# Mutations in a nanobody against a Gemmatimonadota lipocalin-like protein

A loop aspartate stood out in a binding site made largely of β-strands and rich in aromatic and aliphatic side chains. The target was a lipocalin-like domain-containing protein from Gemmatimonadota, and the binder was a 121-residue nanobody. Nothing was measured experimentally: all structures and effects on binding were computed.

Target sequence: MRRLAMFALVSTLAACSMDSTGPNGSVAGTYTLQRINGQTLPYTFSSGLRLTSDELTLMSDGTYQDVSRYSDGTSFVDDGDYSEYNGAITFYSSTGETIQGSVSGNVLTQVLNNYTQVFQRN

Starting binder: QVQLVESGGGSVQAGGSLRLSCAASGVIKRIKVMGWFRQAPGKQREFVAAISVRSGVTYYADSVKGRFTITRDNAKNTMYLQMDSLKPEDTAVYYCNALVYHALVLSYDYWGQGTQVTVSS

Numbering is sequential along each chain and follows no antibody scheme. Each trial was compared with the parent sequence, meaning the best design up to that point.

## Trial 1: L99V

L99V was predicted to make the binder looser than the parent sequence. In CDR3, L99 had rested against target F45. The shorter valine may not have reached that ring, but the variant could not be placed reliably.

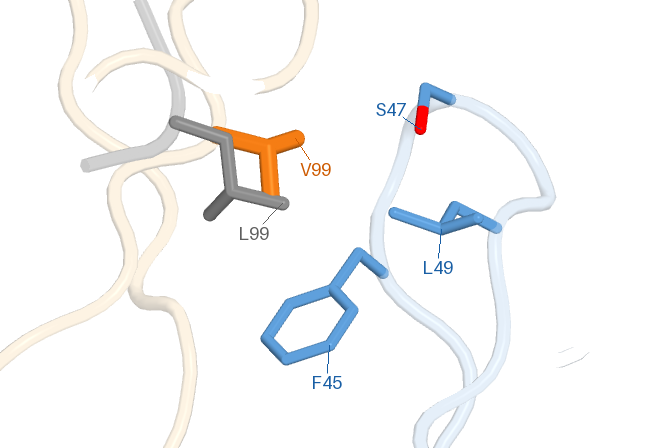
L99V is shown with the old side chain in gray, the new one in orange, and target F45, S47 and L49 in blue. Dashes in these pictures mark polar contacts in a single prediction; the discussion ignores those that don't recur across predictions.

## Trial 2: L104F

With L104F in place, predicted binding was about the same as for the parent sequence. CDR3 residue L104 had occupied a mostly hydrophobic pocket formed by target L56, Y64, D66, F91, I99 and Q110. Phenylalanine kept these contacts except Y64 and lost a backbone hydrogen bond to target Q117. The pocket apparently accepted the ring without benefit, and leucine stayed.

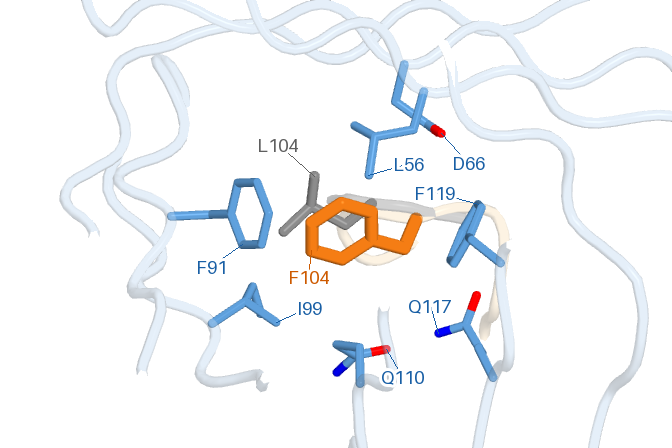
L104F is shown among target L56, D66, F91, I99 and Q110.

## Trial 3: I31R

In simulations of the complex, the I31R variant was predicted to bind less favorably than the parent sequence. I31, in CDR1, had only grazed target F76, and the variant gave no dependable structure, so the contacts did not explain the loss.

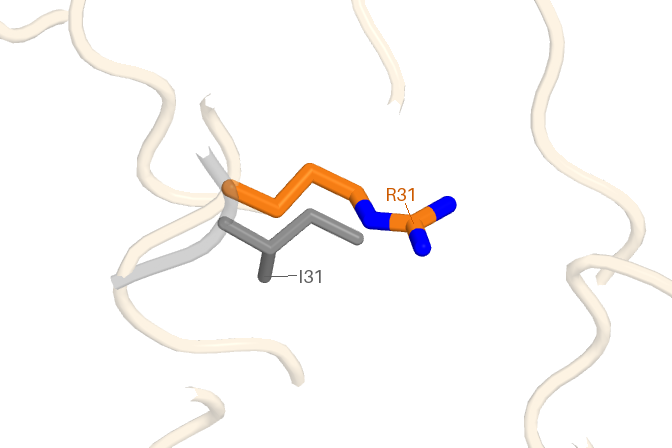
I31R is shown with no target residue near enough to draw.

## Trial 4: L104R

L104R was predicted to loosen binding relative to the parent sequence. No trustworthy bound arrangement emerged. Burying a charge where leucine had met target L56, F91 and I99 was probably costly.

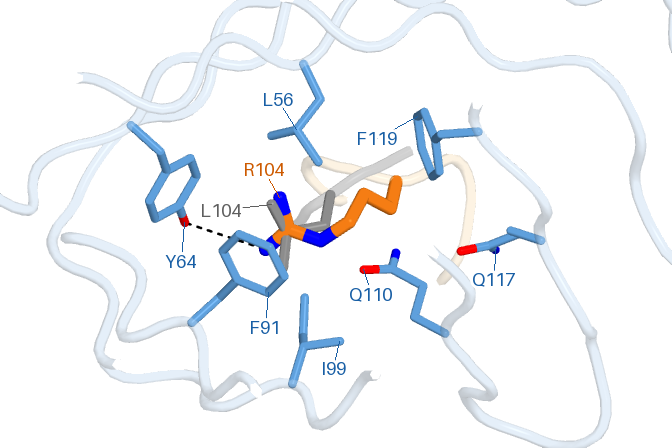
L104R is shown with target L56, Y64, F91 and I99.

## Trial 5: Y59W/L106F

With Y59W/L106F in place, modelled binding was far stronger than for the parent sequence. In CDR2, Y59 had only brushed target S47, L49 and D72, whereas tryptophan lay against L49 and D72. In CDR3, F106 kept the leucine's contacts with target L112 and Q117 and added I99 and Y115.

Elsewhere, binder A103 gained contact with target E97, while a few contacts lapsed, including that of binder L104 with target L56. The larger side chains plausibly covered the surface better, although this trial did not separate their contributions. Both mutations were carried forward.

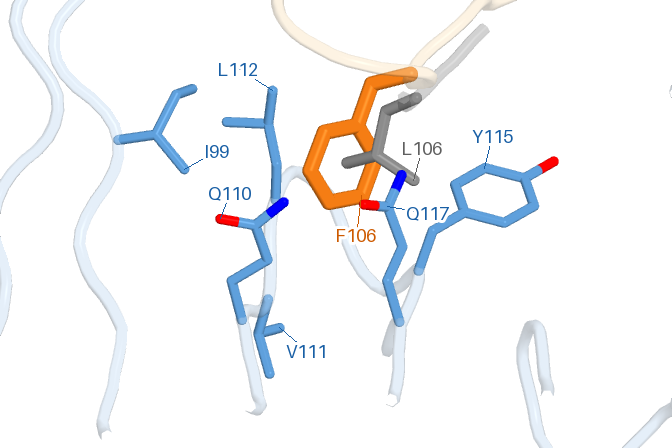
L106F is shown with target I99, L112, Y115 and Q117.

## Trial 6: S52Y

The S52Y variant was computed to bind far less favorably than the parent sequence. S52, in CDR2, had hydrogen-bonded to target D72. Tyrosine was probably too bulky to put its hydroxyl in the same place, though the variant's position remained uncertain.

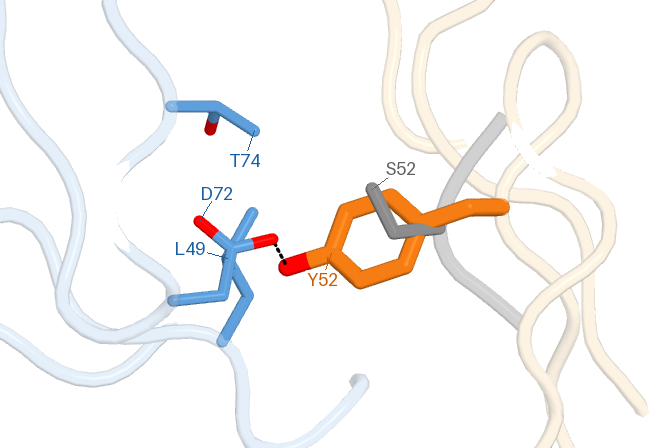
S52Y is shown near target L49, D72 and T74.

## Trial 7: W59Y/V105G

W59Y/V105G was predicted to give a looser binder than the parent sequence. Restoring tyrosine removed the packing against target L49 and D72. In CDR3, glycine gave up the valine's contacts with target L33, L51, D54 and Q117 and formed a backbone hydrogen bond to D66. Binder K32 also shifted its contacts. This trial alone could not assign the loss to either mutation.

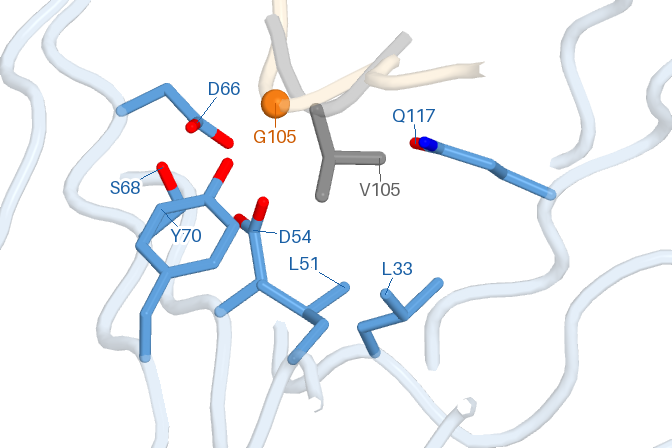
V105G is shown with target L33, L51, D54, D66 and Q117.

## Trial 8: S107A

With S107A in place, computed binding was weaker than for the parent sequence. This CDR3 serine had lightly touched target F45 and Y115, and alanine made no lasting contact. Farther away, binder K32 changed partners and binder R54 lost its hydrogen bond to the target S75 backbone. The local contacts offered little explanation.

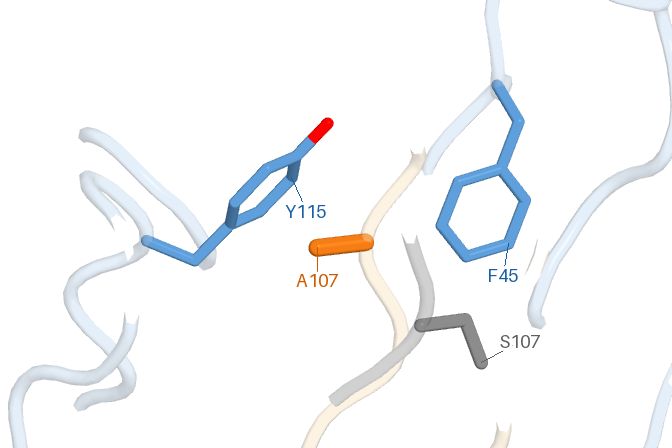
S107A is shown beside target F45 and Y115.

## Trial 9: K32Y

In simulations, the K32Y variant was predicted to bind far less favorably than the parent sequence. K32, in CDR1, had hydrogen-bonded to target Y70 and lain against Y70 and F76. Tyrosine still touched both rings, reached target L49 and bonded to T74 instead.

Despite some gains elsewhere, binder V33 lost target L49, and binder V57 and W59 lost target D72. The rigid ring may have displaced its neighbors.

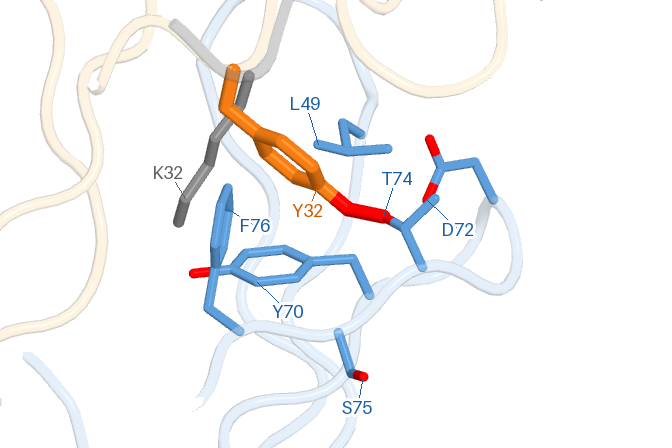
K32Y is shown with target L49, Y70, T74 and F76.

## Trial 10: R30T/L99F

R30T/L99F was predicted to make the binder much looser than the parent sequence. R30, in CDR1, had touched target T95 and hydrogen-bonded to its backbone, while binder L99 had met target F45. The variant could not be positioned with confidence. Lost reach at position 30, crowding at 99, or both could have been responsible.

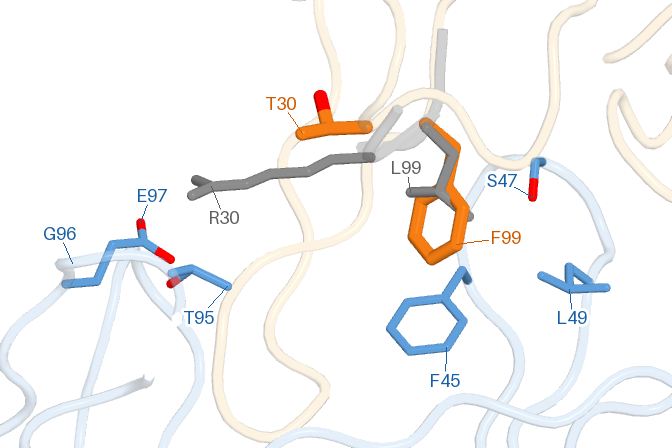
R30T/L99F is shown with target F45, L49, T95 and E97.

## Trial 11: Y101F/F106D

With Y101F/F106D in place, predicted binding was far weaker than for the parent sequence. In CDR3, F101 preserved the tyrosine's contact with target F76, but D106 retained only target L112, losing I99, Y115 and Q117. A carboxylate on this largely nonpolar patch was a plausible cause, although neither mutation was tested alone.

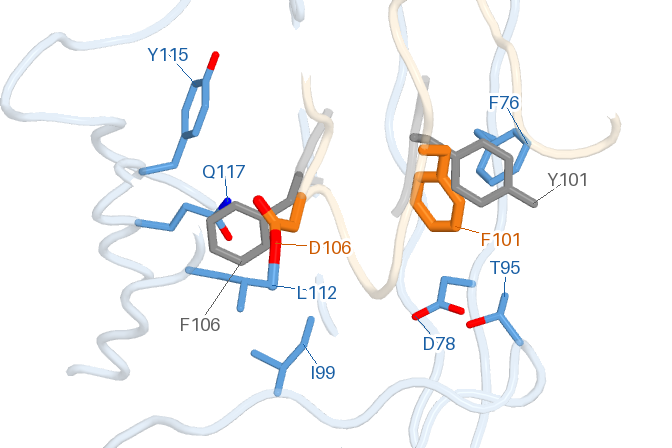
Y101F/F106D is shown with target F76, I99, L112 and Y115.

## Trial 12: K32L

In complex with the target, the K32L variant was predicted to bind more favorably than the parent sequence. Leucine stayed against target Y70 but lost the lysine's hydrogen bond to it and the contact with target F76. Meanwhile, binder Y101 regained a hydrogen bond to target D66 and contact with D78, and binder L104 again reached target L56. A medium-sized, uncharged side chain may have suited this aromatic surface and let CDR3 settle. K32L was carried forward.

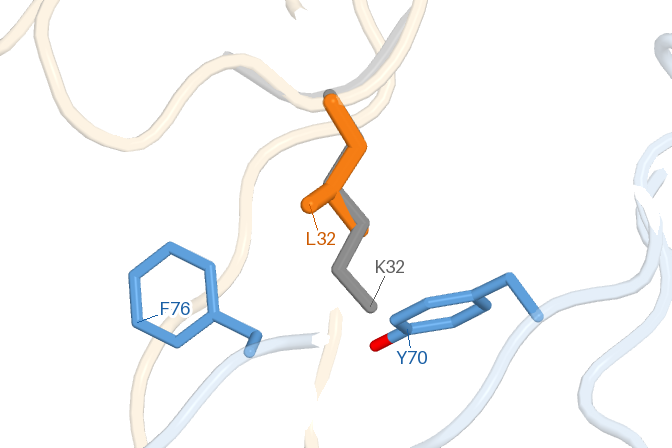
K32L is shown beside target Y70 and F76.

## Trial 13: L104N

L104N was predicted to loosen binding relative to the parent sequence. Asparagine kept the backbone hydrogen bond to target D78 and added a bond to Q110, but lost the leucine's packing throughout the pocket. Together with L104F and L104R, this suggested a need for nonpolar bulk.

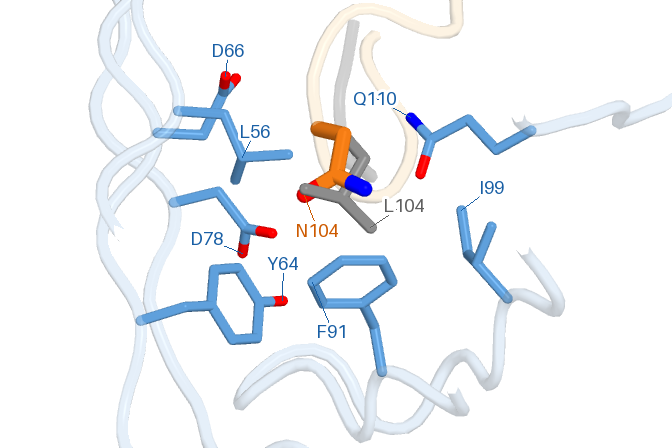
L104N is shown among target L56, Y64, D78, F91 and Q110.

## Trial 14: S52T

With S52T in place, computed binding was weaker than for the parent sequence. Threonine touched target D72 but no longer hydrogen-bonded to it, and new contacts with target S46 and S47 elsewhere did not compensate. As with tyrosine, extra bulk probably disturbed the placement of the hydroxyl.

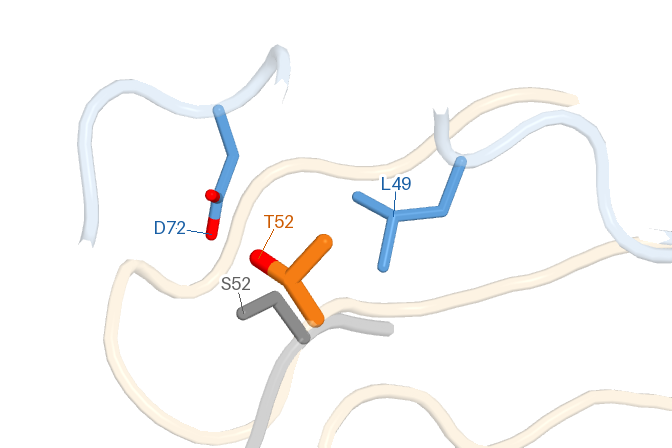
S52T is shown beside target L49 and D72.

## Trial 15: S55R

The S55R variant was computed to bind less favorably than the parent sequence. S55, in CDR2, had also hydrogen-bonded to target D72. Arginine still lay against that aspartate but bonded to the target G73 backbone and formed no salt bridge. A short, well-placed donor apparently mattered more than opposite charge.

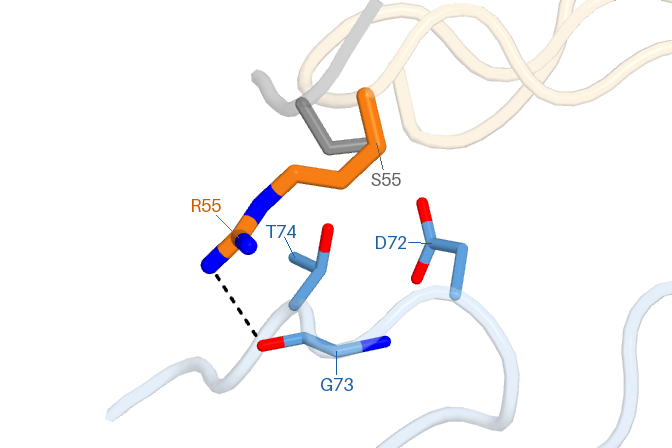
S55R is shown with target D72, G73 and T74.

## Trial 16: L32A

L32A was predicted to make the binder far looser than the parent sequence. Alanine lost the contact with target Y70, while binder L104 and F106 lost target L56 and V111, respectively. Alanine seemed too short, so the benefit of K32L probably involved more than removing a charge.

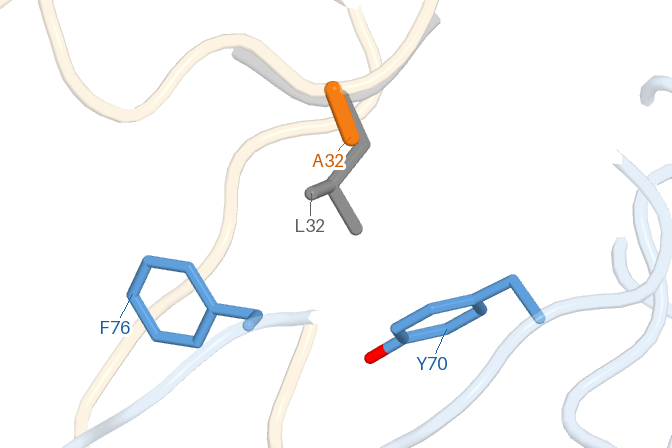
L32A is shown near target Y70 and F76.

## Trial 17: L99Y

With L99Y in place, modelled binding was far weaker than for the parent sequence. Tyrosine met target F45 as leucine had. Binder H102 lost a backbone hydrogen bond to target T95, but milder variants had lost it too, so the contacts did not explain the size of the drop. The valine and tyrosine results together suggested a preference for leucine's shape.

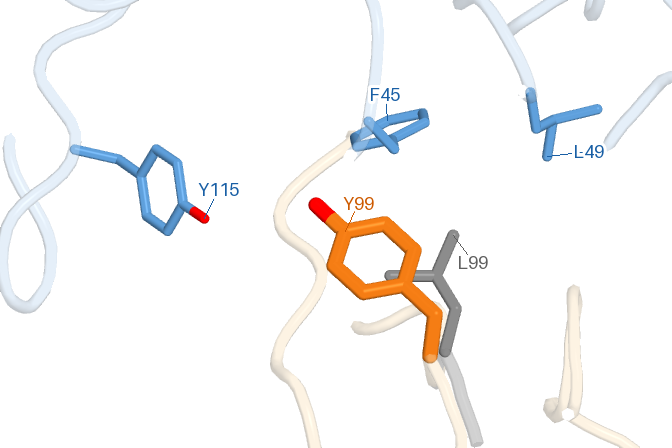
L99Y is shown with target F45, L49 and Y115.

## Trial 18: V105G

In simulations, the V105G variant was predicted to bind more favorably than the parent sequence. Glycine exchanged packing against target L33, D54 and Q117 for a backbone hydrogen bond to D66. Binder R54 gained contact with target T74 and binder D109 bonded to target S46, while binder L104 lost contact with D66.

Removing the side chain may have let the CDR3 backbone fit the target strand better. The loss in trial 7 therefore pointed toward W59Y, although the parent sequences also differed at position 32. V105G was kept.

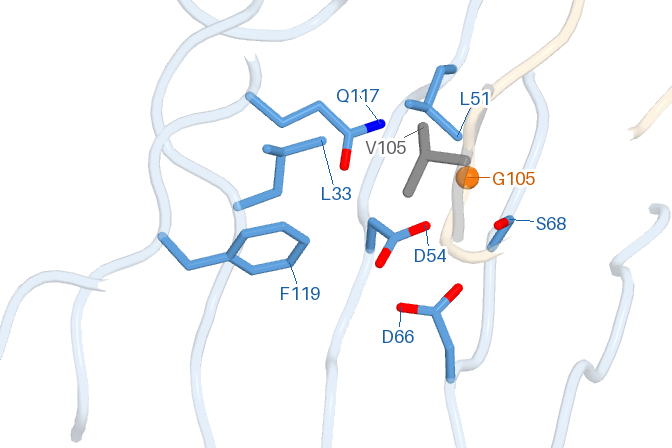
V105G is shown with target L33, D54, D66 and Q117.

## Final design: K32L/Y59W/V105G/L106F

The best design combined K32L/Y59W/V105G/L106F. It was predicted to bind far more favorably than the starting binder, and its interface was modelled with confidence.

Final sequence: QVQLVESGGGSVQAGGSLRLSCAASGVIKRILVMGWFRQAPGKQREFVAAISVRSGVTWYADSVKGRFTITRDNAKNTMYLQMDSLKPEDTAVYYCNALVYHALGFSYDYWGQGTQVTVSS

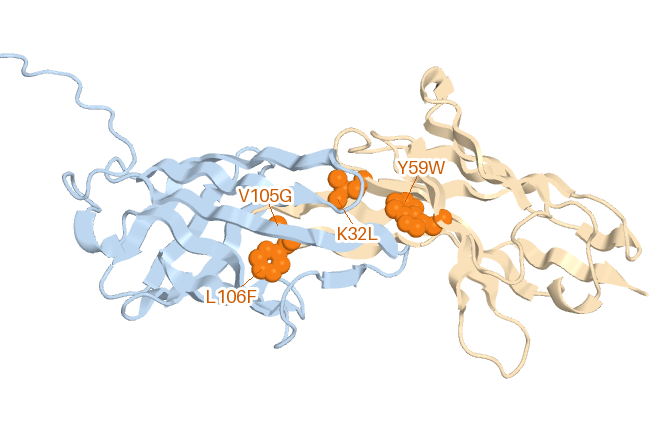
The whole complex is shown with the target in pale blue, the binder in pale orange and the side chains that differ from the start as orange spheres.

## What the predictions favored

In CDR3, the predictions favored leucine or phenylalanine at position 104, in the pocket lined by target L56, F91 and I99. They favored glycine at 105, its backbone bonded to target D66, and leucine at 99 against target F45. Phenylalanine at 106 covered target I99, L112 and Y115, although its benefit was seen only together with W59.

In CDR2, the favored residues were serines at 52 and 55, both hydrogen-bonded to target D72, and tryptophan at 59 against target L49. In CDR1, leucine at 32 best suited target Y70 and F76.

The predictions argued against charged or polar side chains at 104 and probably aspartate at 106. They also disfavored enlarging either CDR2 serine, tyrosine or alanine at 32, valine or tyrosine at 99 and, for less clear reasons, I31R and S107A.